# Swaps in an antibody Fv designed against a Burkholderia HTH protein

The target was an HTH cro/C1-type domain-containing protein from the Burkholderia cepacia complex, and the sequence used may represent one domain of it.

Target sequence: MVQRNEKNLALVSFGATVRRLRKERGYSQEAFGDLCGIDRSYMGGIERGEHNLALINIMKIIVALQVKPSEFFKHLDDIE

Starting Fv: VH: EVQLVESGGGLVQPGGSLRLSCATSGFNLNEYWMSWVRQAPGKGLVWIGEVYAKYDLINYTPSLKDQFTISRDNAKNTLYLQMNSLRAEDTAVYYCTRKDPSVDENILYYLKYWGQGTLVTVSS VL: DIQMTQSPSSLSASVGDRVTITCRASQDIYKYLNWYQQKPGKAPKLLIYYASRLQSGVPSRFSGSGSGTDFTFTISSLQPEDIATYYCQQNRSSSLTFGQGTKLEIK

Modelled complex:
Amino acid sequence: MVQRNEKNLALVSFGATVRRLRKERGYSQEAFGDLCGIDRSYMGGIERGEHNLALINIMKIIVALQVKPSEFFKHLDDIE
Amino acid sequence: EVQLVESGGGLVQPGGSLRLSCATSGFNLNEYWMSWVRQAPGKGLVWIGEVYAKYDLINYTPSLKDQFTISRDNAKNTLYLQMNSLRAEDTAVYYCTRKDPSVDENILYYLKYWGQGTLVTVSS
Amino acid sequence: DIQMTQSPSSLSASVGDRVTITCRASQDIYKYLNWYQQKPGKAPKLLIYYASRLQSGVPSRFSGSGSGTDFTFTISSLQPEDIATYYCQQNRSSSLTFGQGTKLEIK
Repeated sequence: MVQRNEKNLALVSFGATVRRLRKERGYSQEAFGDLCGIDRSYMGGIERGEHNLALINIMKIIVALQVKPSEFFKHLDDIE
Repeated sequence: EVQLVESGGGLVQPGGSLRLSCATSGFNLNEYWMSWVRQAPGKGLVWIGEVYAKYDLINYTPSLKDQFTISRDNAKNTLYLQMNSLRAEDTAVYYCTRKDPSVDENILYYLKYWGQGTLVTVSS
Repeated sequence: DIQMTQSPSSLSASVGDRVTITCRASQDIYKYLNWYQQKPGKAPKLLIYYASRLQSGVPSRFSGSGSGTDFTFTISSLQPEDIATYYCQQNRSSSLTFGQGTKLEIK
């Protein structure tokens, strides 16, 4: 088994940012997954920082949140 | 220059169907959220739905999603609205719009460009 | 759906008057609120975004404020060219909704 990087702050920060902005938009995890064509359990893993996504899928998620990419990436440093 | 031109409106009987077109130019249709908005005569604006074609992202007003379908043909730079089972309350001017991000770092998208609209009249 | 309720439905004021329009959301939309101006026979035009930010090229007599559920749009000194219908619009949810509009006329 490839061990998940427990200290990959980029994936954890990305996932936490997606969760926060999704909630601000009023999406359930299931509804947002459906929008993006991502199954609910995989979306949950994304939000927990458990998946190393390809850049194109990261951009798709950011576009689905309707946030400017530059603004999205500023939020990555807000996670504790 | 950004241009949006709606067409395909007209008179249709209750229960009928109609497909509206929005011819776009001056931008890549695939790279923007595109929306349909309607306005009944003397009434307010009603958002119907939107599409981001590059990623096949589609949102609808829930009460309208069974009646309306948004699609596009990127080769023709054209957005479509298929309308089914039309009723008198669907009489309106139909606009296509393009969402743009604000220039402000903290701000989301807004309906920046609008077409001139096309009138659909549902009458027996 | 998030319902947006504007008040008043119509308003008559004199040139130079301060005009205030309110918009109430049926649930918390934080600051995800825009104000549009629509003149007769024309498509709507954005004036205010993110509750309080002025769109480029919009005169400074227009302003907006509020967050959560209660929002206010103000024209500090009404001008003749401000005759229009004004709409608030929330864009927090995936299903955008507009207020019913406020028609502004000159006395």

The site comprised helical surfaces and adjoining loops, chiefly target Lys23 to Tyr27 and Lys60 to Lys68, and mixed charged and polar side chains with exposed hydrophobic ones. Binder residues are labelled heavy or light and numbered sequentially along each chain, without an antibody numbering scheme. All structures and binding effects were computed, not measured.

## Step 1: heavy Y52W/V103A and light S94R

The starting design served as the first running best. Heavy Tyr52 (CDR-H2) lay against target Val63, light Ser94 (CDR-L3) met target Tyr27, and heavy Val103 (CDR-H3) had no consistent partner. For the heavy Y52W/V103A and light S94R variant, predicted affinity fell sharply.

No reliable complex was modelled. Larger side chains at the contacting positions may have crowded the interface, but the swaps could not be separated.

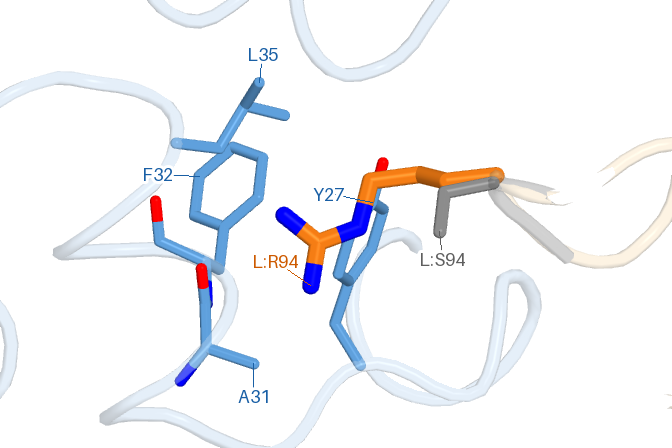
Light S94R overlaid on the earlier pose near target Tyr27, Phe32 and Leu35, with the old side chain gray, the new one orange and target residues blue. Throughout, dashed lines are the polar contacts of just the one model drawn; the text counts only contacts that most of the models share.

## Step 2: heavy E50N/D104Y and light R92Y

Heavy Glu50 (CDR-H2) hydrogen-bonded to target Gln66, while heavy Asp104 (CDR-H3) made no lasting contact. Light Arg92 (CDR-L3) bonded to the backbone of target Lys23 and Glu24 and rested against Glu24 and Arg25. Following heavy E50N/D104Y and light R92Y, predicted binding was greatly reduced.

The variant could not be placed with confidence. Disruption of either polar attachment was a plausible cause.

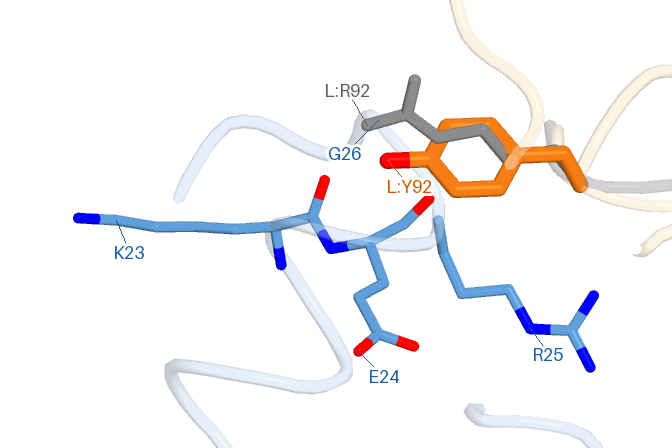
Light R92Y overlaid on the earlier pose beside target Lys23 to Gly26.

## Step 3: heavy Y55H/I107Y and light S94P

Heavy Tyr55 (CDR-H2) covered target Lys60 and Val63, heavy Ile107 (CDR-H3) grazed target Lys68, and light Ser94 met target Tyr27. Bearing heavy Y55H/I107Y and light S94P, the binder was predicted to bind less strongly.

Heavy His55 and light Pro94 kept the same partners. Heavy Tyr107 reached target Val67, Glu71 and His75, hydrogen-bonding to the histidine. These contacts did not explain the decline.

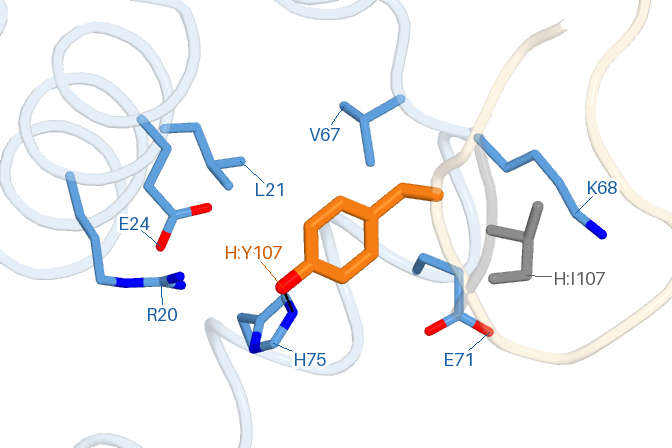
Heavy I107Y with nearby target residues, including Val67, Lys68, Glu71 and His75.

## Step 4: heavy L57G/S102G/V103A

Heavy Leu57 (CDR-H2) sat among target Leu35, Lys60, Val63 and Ala64, whereas heavy Ser102 and Val103 (CDR-H3) lacked stable contacts. Heavy L57G/S102G/V103A severely weakened the modelled interaction.

No dependable binding geometry emerged. Removing leucine probably uncovered a hydrophobic patch, although the glycines could also have made the loops too flexible.

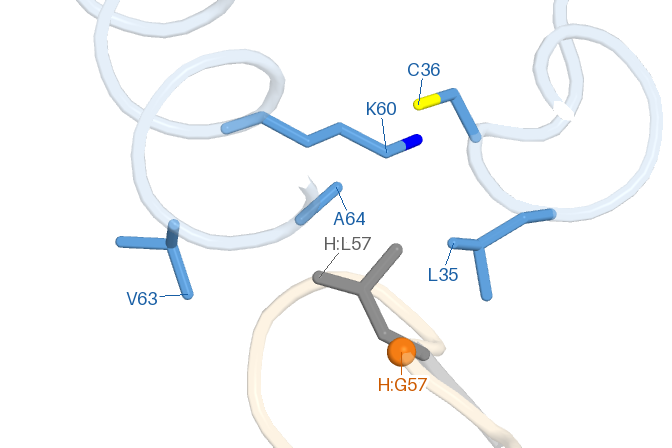
Heavy L57G overlaid on the earlier pose near target Leu35, Lys60, Val63 and Ala64.

## Step 5: heavy Y52K/N106Q/I107R

Heavy Tyr52 contacted target Val63, and in CDR-H3 heavy Asn106 and Ile107 brushed target Glu71 and Lys68, respectively. For heavy Y52K/N106Q/I107R, computed affinity fell far below that of the running best.

The bound arrangement was uncertain. Positive charge beside hydrophobic target Val63, or near target Lys68, may have been unfavorable, but neither effect was isolated.

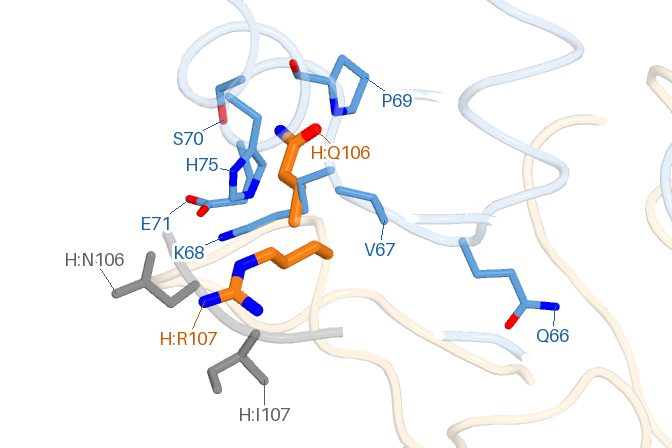
Heavy N106Q/I107R overlaid on the earlier pose near target Val67, Lys68, Glu71 and His75.

## Step 6: heavy Y52F

Heavy Y52F removed the hydroxyl from the ring lying against target Val63. Following this swap, predicted binding was essentially unaltered, and the running best kept tyrosine.

Heavy Phe52 preserved the contact, suggesting that the ring was sufficient. A valine side chain offers a hydroxyl no hydrogen-bonding partner.

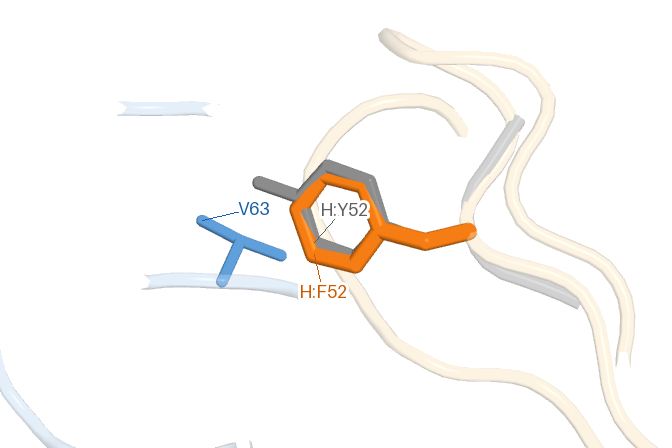
Heavy Y52F beside target Val63.

## Step 7: heavy E50Y

Heavy E50Y replaced the glutamate that hydrogen-bonded to target Gln66. Bearing this swap, the binder was predicted to bind far less strongly.

No trustworthy pose remained. A carboxylate readily accepts a hydrogen bond from a glutamine amide, and the bulky, neutral tyrosine probably could not reproduce that fit. Losing heavy Glu50 may therefore also have contributed in step 2.

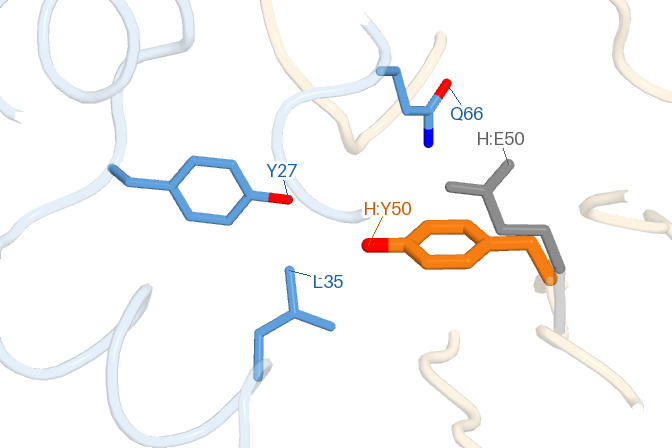
Heavy E50Y overlaid on the earlier pose near target Tyr27, Leu35 and Gln66.

## Step 8: light R92Q

Light R92Q shortened and neutralized the residue bonded to the backbone of target Lys23 and Glu24. The swap left the predicted strength of the interaction about the same and was not retained.

Light Gln92 kept the bond to target Glu24 and bonded to target Arg25 through its own backbone. Light Tyr32 gained contact with target Arg25, and the light Ser94 backbone bonded to target Tyr27. These gains may have offset the lost bond, and the positive charge appeared dispensable.

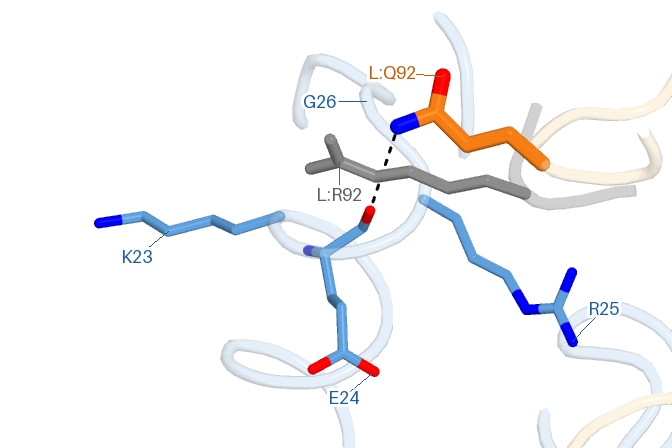
Light R92Q beside target Lys23, Glu24, Arg25 and Gly26.

## Step 9: light N91Q

Light N91Q lengthened a CDR-L3 residue whose backbone hydrogen-bonded to target Arg25. For this variant, predicted affinity stayed roughly level, and the running best was unchanged.

Light Gln91 only skimmed target Arg25 and Gln66, which suggested that the original bond contributed little.

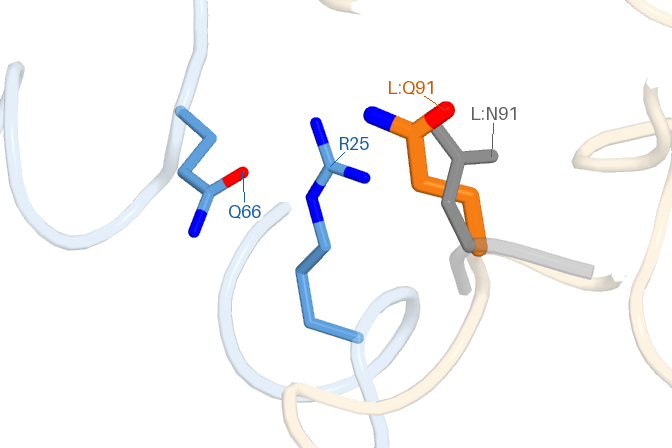
Light N91Q near target Arg25 and Gln66.

## Step 10: light S94P

Light S94P alone replaced the serine resting against target Tyr27. Following this swap, predicted binding was enhanced, and the variant became the running best.

Light Pro94 contacted target Arg25 and Gln66 as well as Tyr27, and heavy Asn59 gained a hydrogen bond to that tyrosine. The compact proline ring probably added nonpolar packing while restraining CDR-L3. The decline in step 3 thus likely arose from one or both heavy swaps, or from their combination with proline.

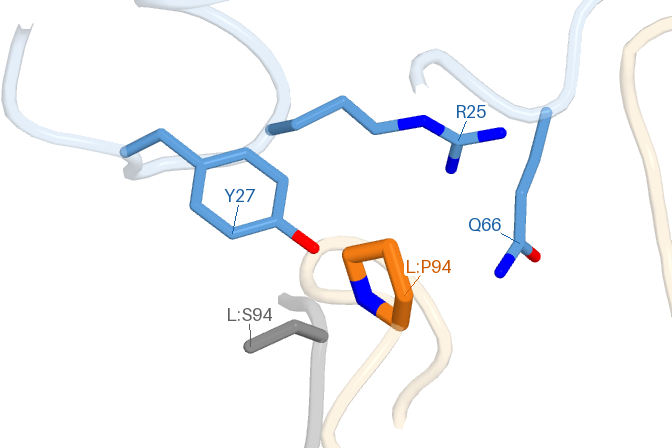
Light S94P among target Arg25, Tyr27 and Gln66.

## Step 11: heavy S102P

With light Pro94 carried forward, heavy S102P altered a CDR-H3 serine that had no regular target partner. Bearing this swap, the binder bound with about the same predicted strength, so serine stayed.

The heavy Pro102 backbone hydrogen-bonded to target Lys68, and heavy Asn106 to target His75. Such bonds may yield little when they merely replace bonds to water.

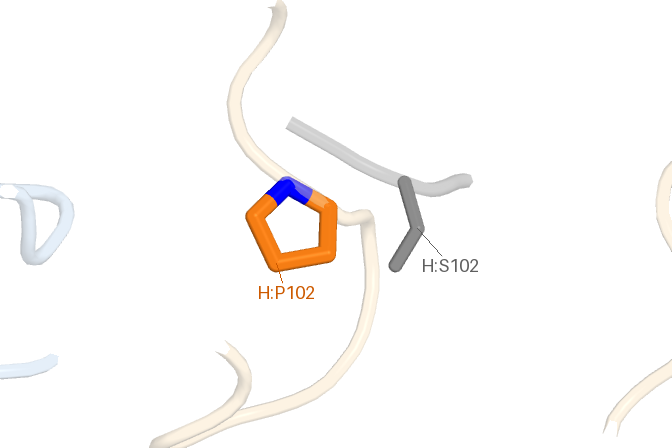
Heavy S102P, with no target residue close enough to be drawn.

## Step 12: heavy V103D

Heavy V103D put an acid in place of a CDR-H3 valine without persistent target contact. It left the computed interaction about as strong as before and was not adopted.

Heavy Asp103 only grazed target Lys68. The heavy Asp104 backbone gained a bond to that lysine while heavy Asn59 lost its bond to target Tyr27, possibly an even trade.

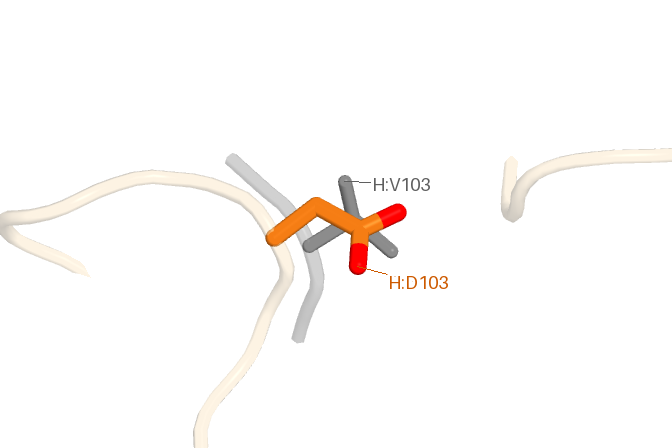
Heavy V103D, with no target residue within drawing distance.

## Step 13: light Y30S

Light Y30S removed a CDR-L1 ring in marginal contact with target Glu24. For this variant, predicted affinity stayed about level with the running best, which remained in place.

Light Ser30 found no stable partner, and the bond between heavy Asn59 and target Tyr27 disappeared again. Neither the ring nor that bond seemed important.

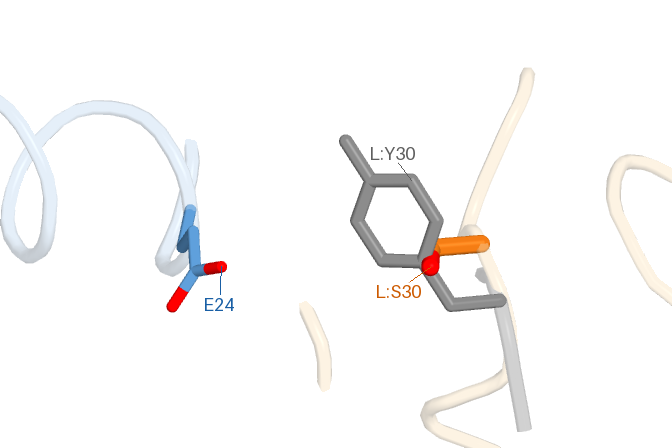
Light Y30S near target Glu24.

## Step 14: heavy I107F

In the running best, heavy Ile107 lay against target Val67. Following heavy I107F, modelled binding was practically unaltered, and the swap was set aside.

Heavy Phe107 touched both target Val67 and Glu71. The wider contact may have added little because a nonpolar ring poorly complements an acidic side chain.

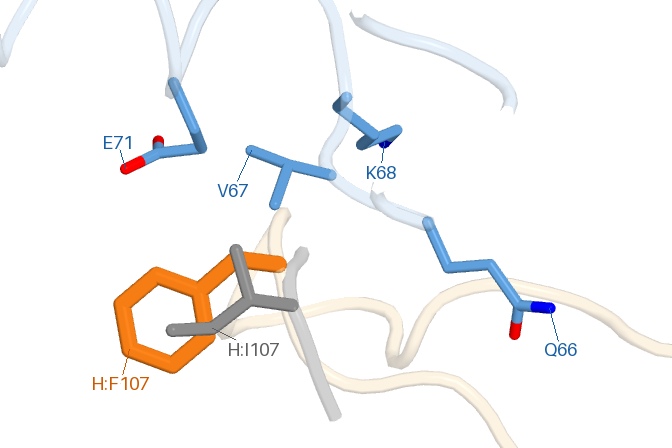
Heavy I107F near target Gln66, Val67, Lys68 and Glu71.

## Step 15: heavy I107T

Heavy I107T exchanged the same isoleucine on target Val67 for a smaller, polar residue. With this swap, the binder was expected to bind with similar strength, and isoleucine was retained.

Heavy Thr107 made no sustained target contact. Together with step 14, this suggested that packing at this position contributed little.

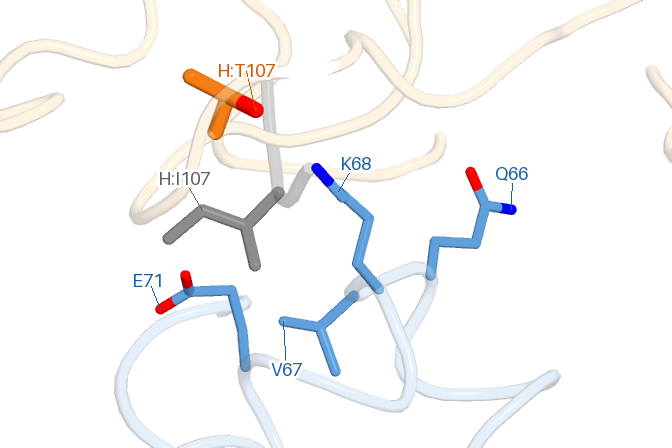
Heavy I107T near target Gln66, Val67, Lys68 and Glu71.

## Step 16: heavy Y52V and light R92I/P94V

Heavy Tyr52 rested on target Val63, light Arg92 bonded to the backbone of target Lys23 and Glu24, and light Pro94 contacted target Arg25, Tyr27 and Gln66. Heavy Y52V with light R92I/P94V greatly weakened the predicted interaction.

The complex was too uncertain to assign contacts. These branched aliphatic residues removed an aromatic ring, a hydrogen-bonding side chain and a backbone restraint at once, and any of those losses could have mattered.

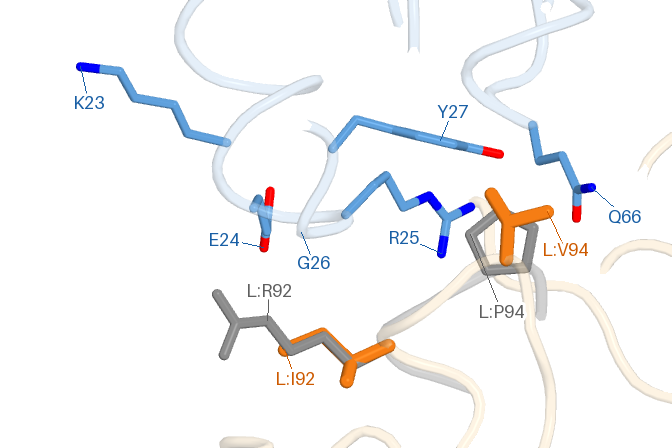
Light R92I/P94V overlaid on the earlier pose near target Lys23 to Tyr27 and Gln66.

## Step 17: heavy E105I and light Y30S/S93G

Heavy Glu105 (CDR-H3) had no settled contact in the running best, although in the starting design it lay near the like-charged target Glu71. Light Tyr30 and Ser93 (CDR-L3) brushed target Glu24 and Arg25, respectively. For the heavy E105I and light Y30S/S93G variant, predicted affinity rose, making it the running best.

Heavy Ile105 nestled against target Val67, Glu71 and His75, and its backbone bonded to target Arg25. Light Ser30 hydrogen-bonded to target Glu24 in place of light Tyr32, while light Gly93 remained peripheral. Heavy Asn106 bonded to target Arg20, heavy Leu108 met target Arg25, and light Arg92 met target Gly26. Heavy Asn59 lost its bond to target Tyr27, and heavy Ile107 its contact with target Val67.

Exchanging an acid for a hydrophobic residue may have let CDR-H3 settle beside target Glu71. However, only light Y30S had been tested alone, with no evident effect, so no single swap could be credited.

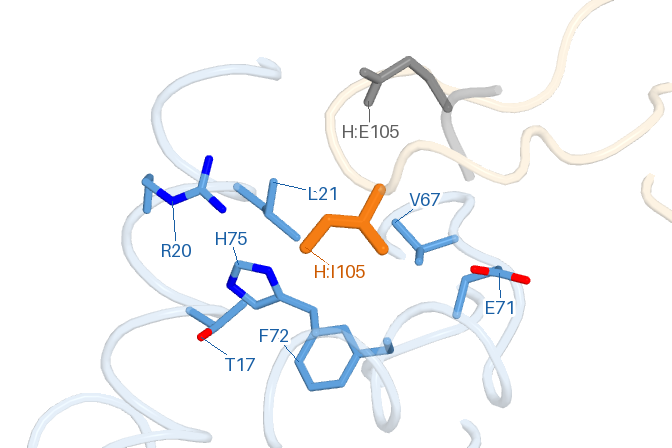
Heavy E105I, with the old binder overlaid on the new pose, near target Leu21, Val67, Glu71 and His75.

## Heavy E105I with light Y30S/S93G/S94P

The overall best design combined the swaps of steps 10 and 17. It was predicted to bind better than the starting Fv, and its interface was modelled with moderate confidence.

Final Fv: VH: EVQLVESGGGLVQPGGSLRLSCATSGFNLNEYWMSWVRQAPGKGLVWIGEVYAKYDLINYTPSLKDQFTISRDNAKNTLYLQMNSLRAEDTAVYYCTRKDPSVDINILYYLKYWGQGTLVTVSS VL: DIQMTQSPSSLSASVGDRVTITCRASQDISKYLNWYQQKPGKAPKLLIYYASRLQSGVPSRFSGSGSGTDFTFTISSLQPEDIATYYCQQNRGPSLTFGQGTKLEIK

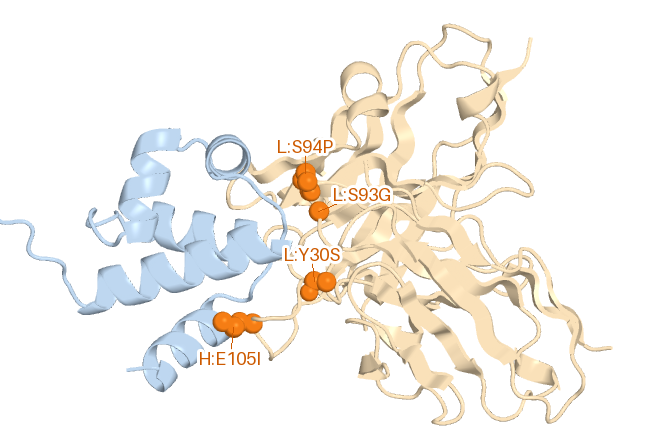
The whole final complex, with the target pale blue, the binder pale orange and side chains differing from the start as orange spheres.

The predictions favored a hydrophobic cover over target Val63 next to polar partners for target Gln66. Heavy Trp33, Tyr52, Tyr55 and Leu57 formed the cover, with phenylalanine serving equally at heavy 52. Heavy Glu50, Lys99 and the Tyr109 backbone hydrogen-bonded to the glutamine, although of these only Glu50 was probed.

Along target Lys23 to Tyr27, the predictions favored proline at light 94 and accepted either arginine or glutamine as a hydrogen-bond donor at light 92. They also favored, as a set, hydrophobic isoleucine at heavy 105, serine at light 30 and glycine at light 93. Heavy 102, 103 and 107 and light 91 tolerated the single swaps tried, and extra contacts there brought no predicted gain.

The clearest change to avoid was replacing heavy Glu50. On the less direct evidence of combined swaps, the predictions also argued against stripping heavy Leu57 to glycine, placing tryptophan, lysine or valine at heavy 52, and altering several established contacts at once.